# Designing a minibinder against a DUF5659 domain-containing protein

The target was a DUF5659 domain-containing protein from *Clostridium pasteurianum* BC1.

Target sequence: MDYVVTSERLKLYLFTLGFTYRQVPDRSGRQKYIWLFSKTDMLFDALTFFSQNKQRMIKIKKLQQNKHST

Starting minibinder: MSFETVEEVEKFLKKYFPEYWEPYKKFRKRLRRIIRKILKAVKSKKGKREKIFKEVRKEVLEIEDSPERMVIAALLQAIILVSLPEEEEEED

In silico complex, binder last:
Amino acid sequence: MDYVVTSERLKLYLFTLGFTYRQVPDRSGRQKYIWLFSKTDMLFDALTFFSQNKQRMIKIKKLQQNKHST
Amino acid sequence: MSFETVEEVEKFLKKYFPEYWEPYKKFRKRLRRIIRKILKAVKSKKGKREKIFKEVRKEVLEIEDSPERMVIAALLQAIILVSLPEEEEEED
Repeated sequence: MDYVVTSERLKLYLFTLGFTYRQVPDRSGRQKYIWLFSKTDMLFDALTFFSQNKQRMIKIKKLQQNKHST
Repeated sequence: MSFETVEEVEKFLKKYFPEYWEPYKKFRKRLRRIIRKILKAVKSKKGKREKIFKEVRKEVLEIEDSPERMVIAALLQAIILVSLPEEEEEED
């Protein structure tokens, strides 16, 4: 079935790596669109990799932003 | 922070993701070209940005080597998170 992505940045990441999606209106009204990807082992591997590295990126981005902002 | 040049991205990778530096060096010529396109894309308006990422996707789909694809994934994530705004609860 479909895996729902609500982050445009995550959708762009997955798309660029070769995954495909279907864009549909977000019925919840929180945003205009959501993106549906097929649930595959490859997709979940990519999501795990993205998640594991995101925490490191958040720390790095904050440290670099503080240096830049002040 | 921002990434303006390929060299800044390379320095970032070597410093903060050193486990990817050796695989990066093996494929450096192609990866520098891909990084350059990604940097151009994130600086572009949404329509042009999507077009450039479609081109990058075509290049990435031709790469079968797993270590090279992992480096691309790490670089793509870093550039996107640094350069593009979050959808919710975000600045810029």

All structures and binding outcomes here were computed, and none was measured in an experiment.

## The N-terminus and helices 3 and 4

Trial 1 made the change M1→A at the binder's N-terminus, where methionine rested against the target's Q64. With alanine in place, predicted binding stayed level, and the starting design was kept. Alanine made no lasting contact with the target, so the methionine's contact probably contributed little.

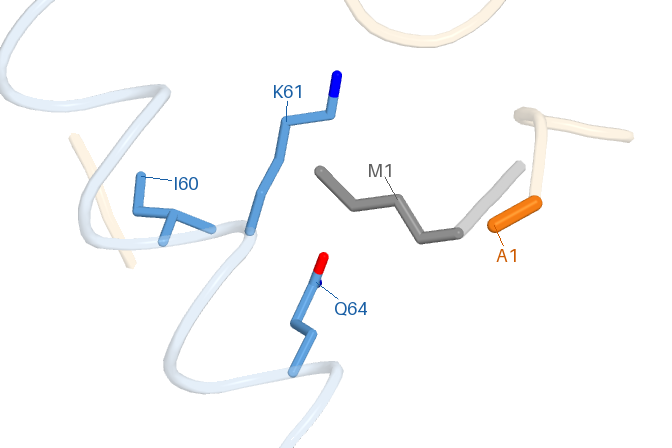
M1→A near target I60, K61 and Q64, with the old side chain gray, the new one orange and the target's residues blue. Each close-up shows one of several predicted models, with close polar atoms joined by dashes; the text goes by what most predictions agree on, which may be fewer bonds.

Trial 2 combined L76→F in helix 4 with E91→H in the C-terminal tail. The leucine lay against target Y13, T16 and L17, while the glutamate had no stable contact. Weaker binding was computed for the pair, which was dropped. F76 reached target L12 but left L17, and H91 stayed unengaged. Binder F53 lost target T16, and binder I80 lost target L12. The larger ring may have disturbed its neighbours, although neither change was tested alone.

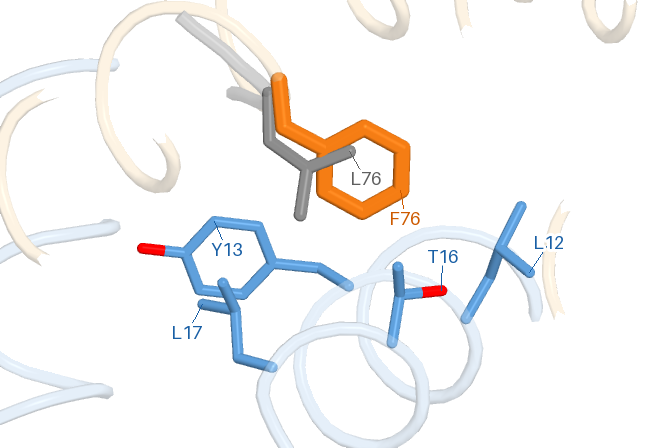
L76→F with target L12, Y13, T16 and L17.

Trial 3 paired K54→R in helix 3 with A73→L in helix 4. The lysine touched target F15, and the alanine sat among target Y13, L17 and F49. The predicted verdict was reduced binding, and both were discarded. R54 still met F15, while L73 kept L17 and F49 but lost Y13. Leucine's shape may have suited this site poorly, but the arginine could also have been responsible.

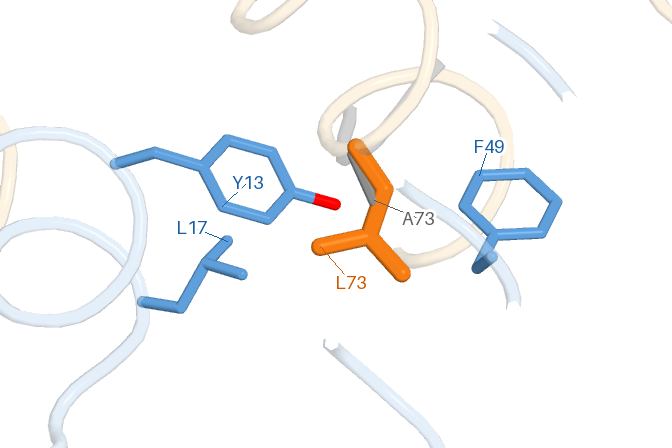
A73→L with target Y13, L17 and F49.

## The chain ends and the end of helix 4

Trial 4 introduced P85→D in the tail, where proline only grazed target R9. In this binder, the change did not alter predicted binding and was not retained. D85 formed salt bridges with target R9 and K61, but binder E86 lost its own bridge to R9. One acid apparently took over from another with no net gain.

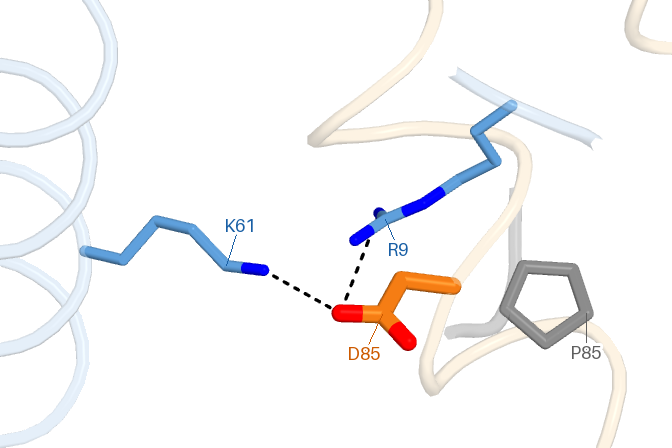
P85→D with target R9 and K61.

Trial 5 tested E87→N, also in the tail. The glutamate touched target S7 and E8 and hydrogen-bonded to the E8 backbone, placing two negative charges close together. With asparagine in place, predicted binding rose, and this became the best design so far. N87 kept the hydrogen bond without the charge, probably relieving repulsion. Binder E86 also shifted from target R9 to S7 and the E8 backbone.

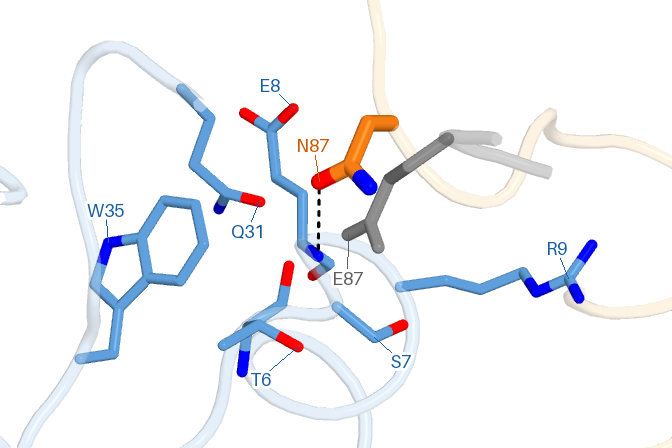
E87→N with target residues including S7, E8 and R9.

Trial 6 made the change M1→Y. In the best design so far, this methionine touched target K61 and Q64. The computation gave weaker binding, so methionine stayed. Tyrosine contacted only Q64. Since alanine had given up its contact harmlessly, losing K61 was an unconvincing explanation; the rigid ring may simply have been awkward to accommodate.

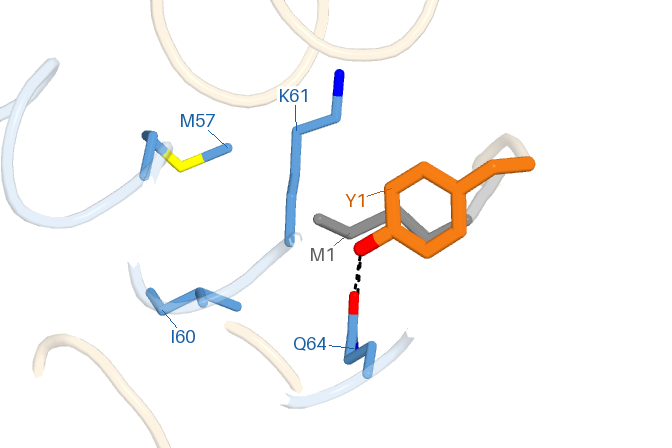
M1→Y with target M57, I60, K61 and Q64.

Trial 7 joined I80→L in helix 4 to E90→Q in the tail. The isoleucine leaned on target R9 and Y13, and the glutamate formed a salt bridge with target K32. The predicted verdict was improved binding, and both changes were carried forward. L80 kept the same partners, while Q90 stayed against K32 and hydrogen-bonded to the backbone of target Y33. Leucine's greater preference for helices or the new hydrogen bond might have helped, but their effects could not be separated.

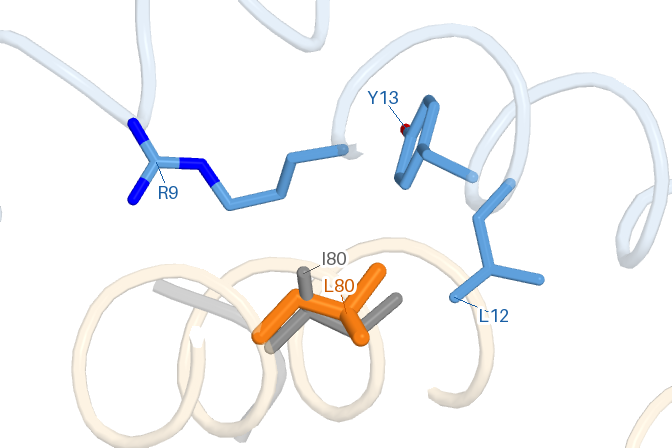
I80→L with target R9, L12 and Y13.

Trial 8 tested L84→A just beyond helix 4, where the leucine's backbone hydrogen-bonded to target R9. The change reduced predicted binding and was rejected. The backbone bond survived, but binder Q90 lost its bond to target Y33. A bulky side chain here may have helped position the tail.

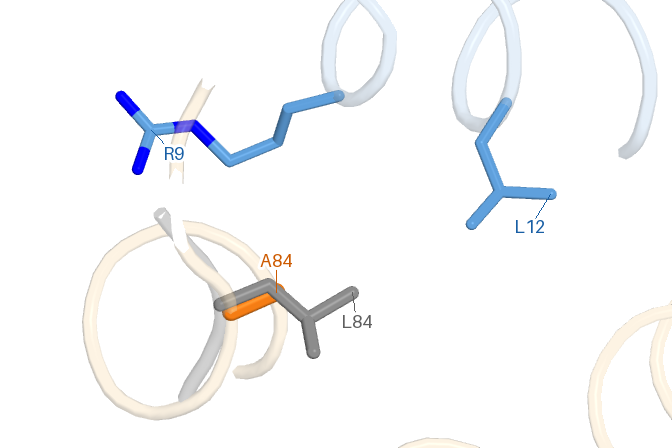
L84→A with target R9 and L12.

## Helix 4 and its neighbours

Trial 9 made the change Q77→S in the middle of helix 4. Glutamine lay against target Y13, F50 and N53 and hydrogen-bonded to the F50 backbone. With serine in place, predicted binding rose, giving a new best design so far. S77 touched the same residues but hydrogen-bonded to N53 instead. Binder L81 moved from target R9 onto F50, while binder A78 lost target M57. The shorter polar side chain probably let the helix settle more comfortably against the target's aromatic rings.

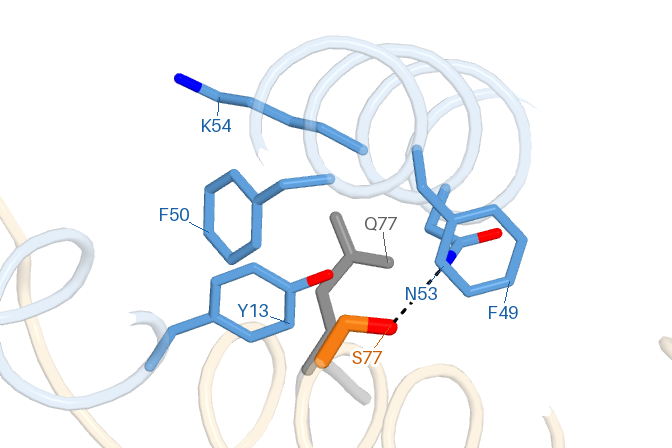
Q77→S with target Y13, F49, F50, N53 and K54.

Trial 10 introduced R69→K early in helix 4, where arginine donated a hydrogen bond to the backbone of target L17. Computed binding was essentially unaltered, and arginine was kept. Lysine made no persistent contact, suggesting that this bond was dispensable.

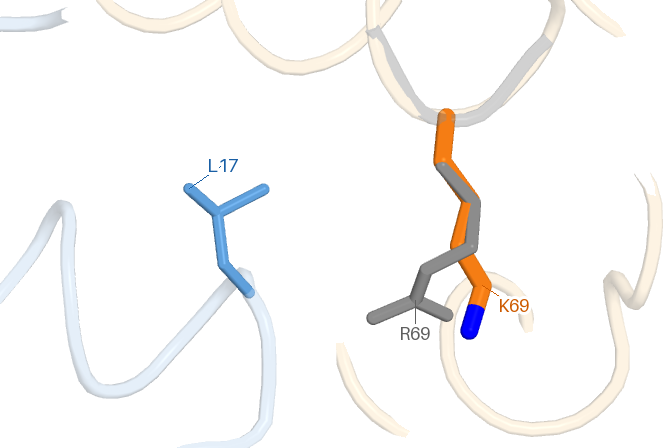
R69→K with target L17.

Trial 11 combined R57→K in helix 3 with L80→M in helix 4. The arginine lay over target F15, T16 and G18 and hydrogen-bonded to the backbones of F15, G18 and F19; the leucine touched target R9 and Y13. The predicted verdict was unchanged binding, and neither was adopted. K57 kept the packing but lost the hydrogen bonds, while M80 additionally reached target L12. Either both changes mattered little or they offset each other.

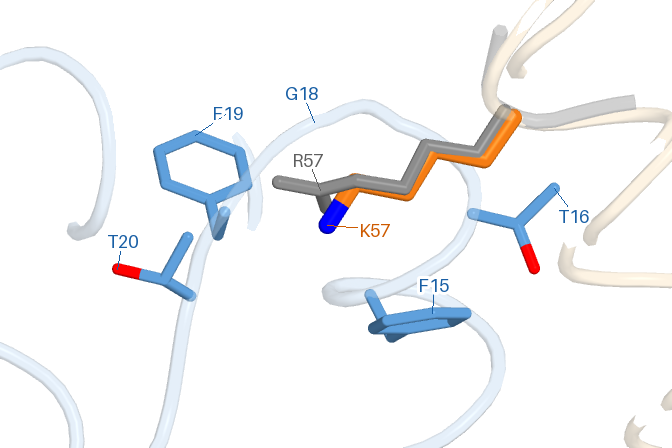
R57→K with target F15, T16, G18, F19 and T20.

Trial 12 tested L84→W, replacing the leucine whose backbone bonded to target R9. The change left predicted binding about the same, so leucine remained. Tryptophan lost that bond but spread across target E8, R9 and L12, and binder R49 replaced binder K46 as the salt-bridge partner of E8. Together with the alanine result, this suggested that the position needed some bulk but gained nothing from more.

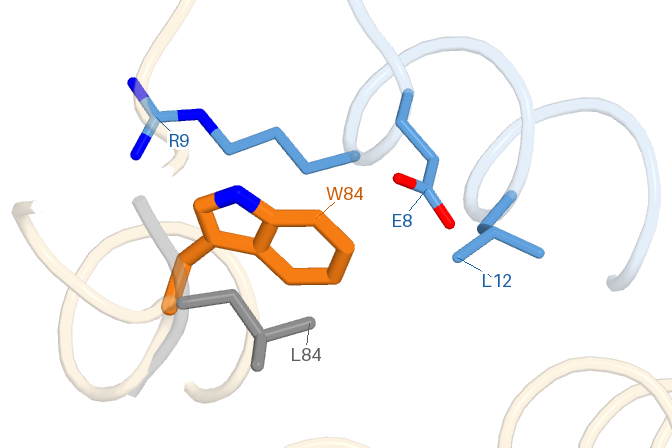
L84→W with target E8, R9 and L12.

## Charged side chains on helices 2 and 3

Trial 13 reversed a charge with K54→E in helix 3, where lysine rested on target F15. With glutamate in place, predicted binding held level, and the change was set aside. E54 also touched F15, as arginine had, so the contact probably relied on the side chain's carbon atoms more than its charge.

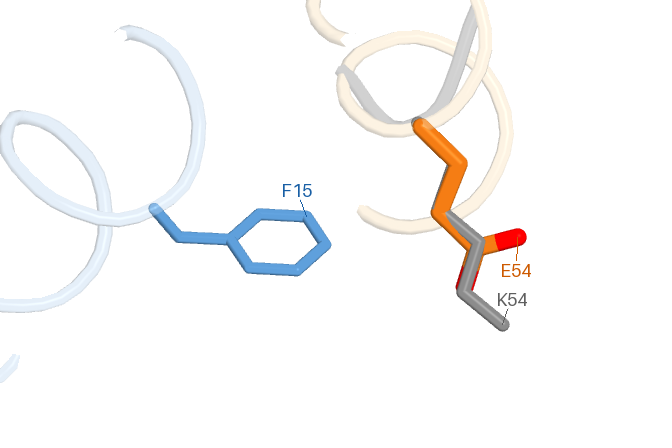
K54→E with target F15.

Trial 14 made the change E19→Q in helix 2, where glutamate formed a salt bridge with target R56. Computed binding was about the same, and glutamate stayed. Q19 made no regular contact, and the backbone of binder Y16 lost its bond to R56. These interactions may have been worth little because water competes well for exposed polar groups.

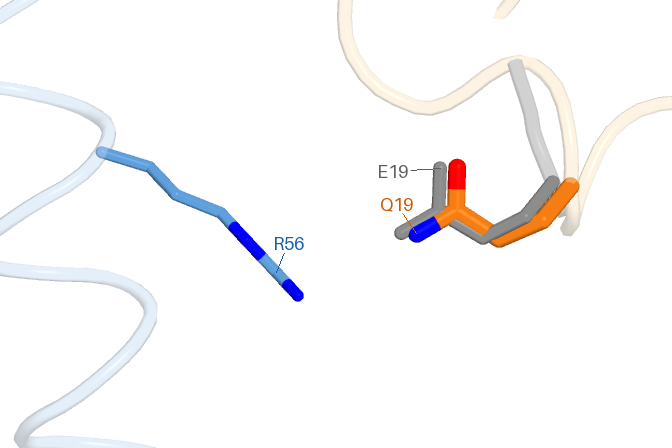
E19→Q with target R56.

Trial 15 introduced K46→R in helix 3, where lysine paired with target E8. The predicted verdict was unchanged binding, and lysine was retained. Arginine preserved the salt bridge, and binder E50 gained one with target K11. Either positive side chain seemed to serve.

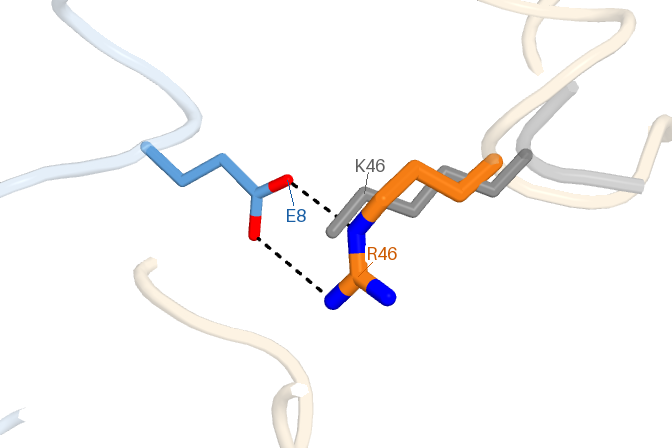
K46→R with target E8.

## Side-chain size on helices 1, 3 and 4

Trial 16 tested F12→V in helix 1, where the ring lay against target M57 and I60. The change had no clear effect on predicted binding and was not kept. Valine only brushed I60, but binder M1 now contacted that residue, perhaps making up part of the loss.

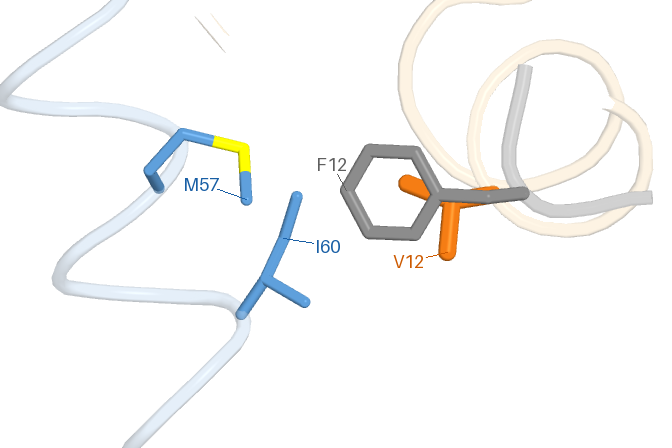
F12→V with target M57 and I60.

Trial 17 made the change A73→I in helix 4, where alanine now touched target L17 and F49. With isoleucine in place, predicted binding stayed level, and alanine was kept. I73 added target Y13, but binder S77 lost Y13, and binder Y20 and A74 lost F49. The larger residue apparently traded contacts with its neighbours. Size alone was therefore unlikely to explain the result of trial 3.

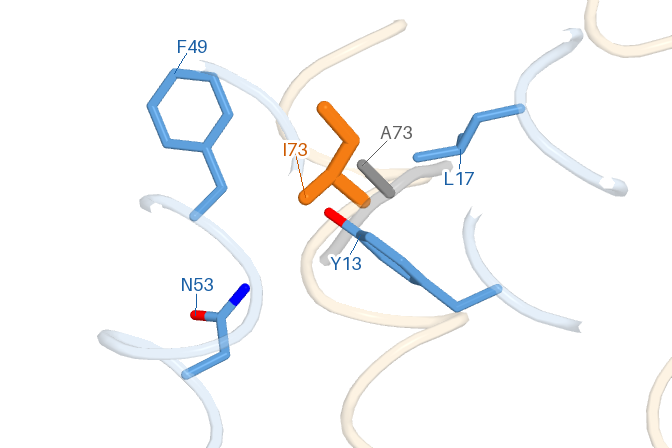
A73→I with target Y13, L17, F49 and N53.

Trial 18 paired R57→H with L61→D in helix 3. The arginine covered target F15, T16 and G18 and bonded to the backbone there, while the leucine touched G18. Essentially unaltered binding was computed for the pair, which was not carried forward. H57 still touched F15 and G18 and bonded to the F15 backbone, while D61 had no lasting contact. This edge of the interface appeared tolerant.

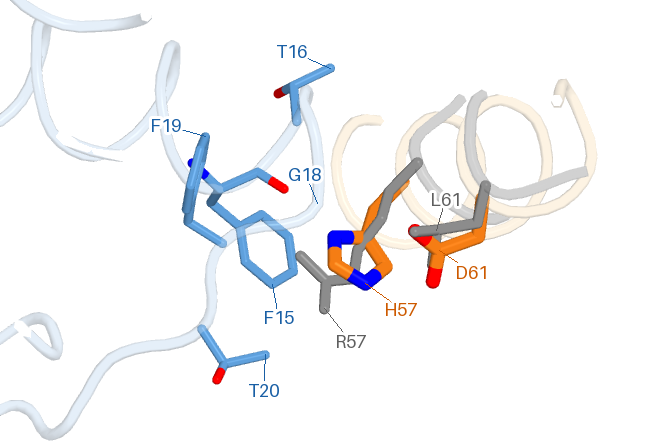
R57→H and L61→D with target F15, T16, G18, F19 and T20.

Trial 19 changed the same arginine alone, with R57→S, replacing the side chain that bonded to the backbones of target F15, G18 and F19. The predicted verdict was unchanged binding, and arginine stayed. Serine kept the bond to F15 and touched F15 and T16. The arginine's wider network evidently added little.

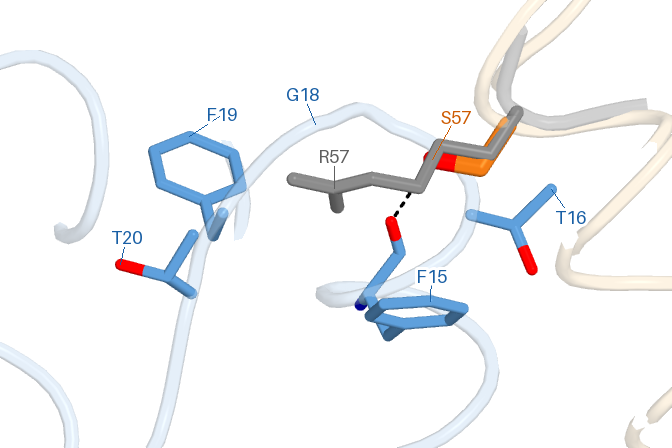
R57→S with target F15, T16, G18, F19 and T20.

## The whole interface

The best design overall came from trial 9 and carried Q77→S, I80→L, E87→N and E90→Q. It was predicted to bind far better than the starting design, with a confidently modelled interface.

Final sequence: MSFETVEEVEKFLKKYFPEYWEPYKKFRKRLRRIIRKILKAVKSKKGKREKIFKEVRKEVLEIEDSPERMVIAALLSAILLVSLPENEEQED

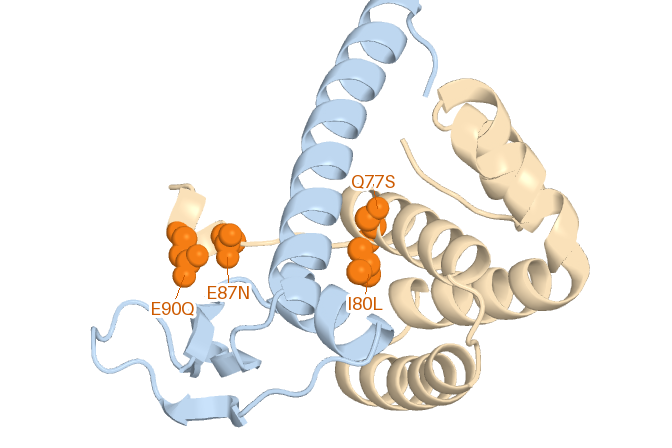
The final complex, with the target pale blue, the binder pale orange and the side chains that differ from the start as orange spheres.

The predictions favored an interface built around binder helix 4, lying against target R9, Y13, T16, L17, F49, F50 and N53. Binder position 77 did better with a small hydrogen-bonding serine than with glutamine. Leucines at 76, 80 and 81 supplied nonpolar packing, and alanine sufficed at 73. Binder F53, V56 and V60 covered target L12, T16 and L17, although they were never varied.

In the tail, the predictions favored a bulky nonpolar residue at binder position 84 and a neutral amide at 87, near target E8. Neither N87 nor Q90 held a steady contact in the final model, which suggests that removing an unfavorable charge may have mattered more than any particular tail bond.

The features to avoid were an acid at binder position 87, alanine at 84 and tyrosine at 1. The pairs containing L76→F and A73→L also weakened predicted binding, though neither change could be blamed alone. Binder positions 12, 19, 46, 54, 57 and 69 tolerated substitution, and extra salt bridges around the rim brought no predicted gain by themselves.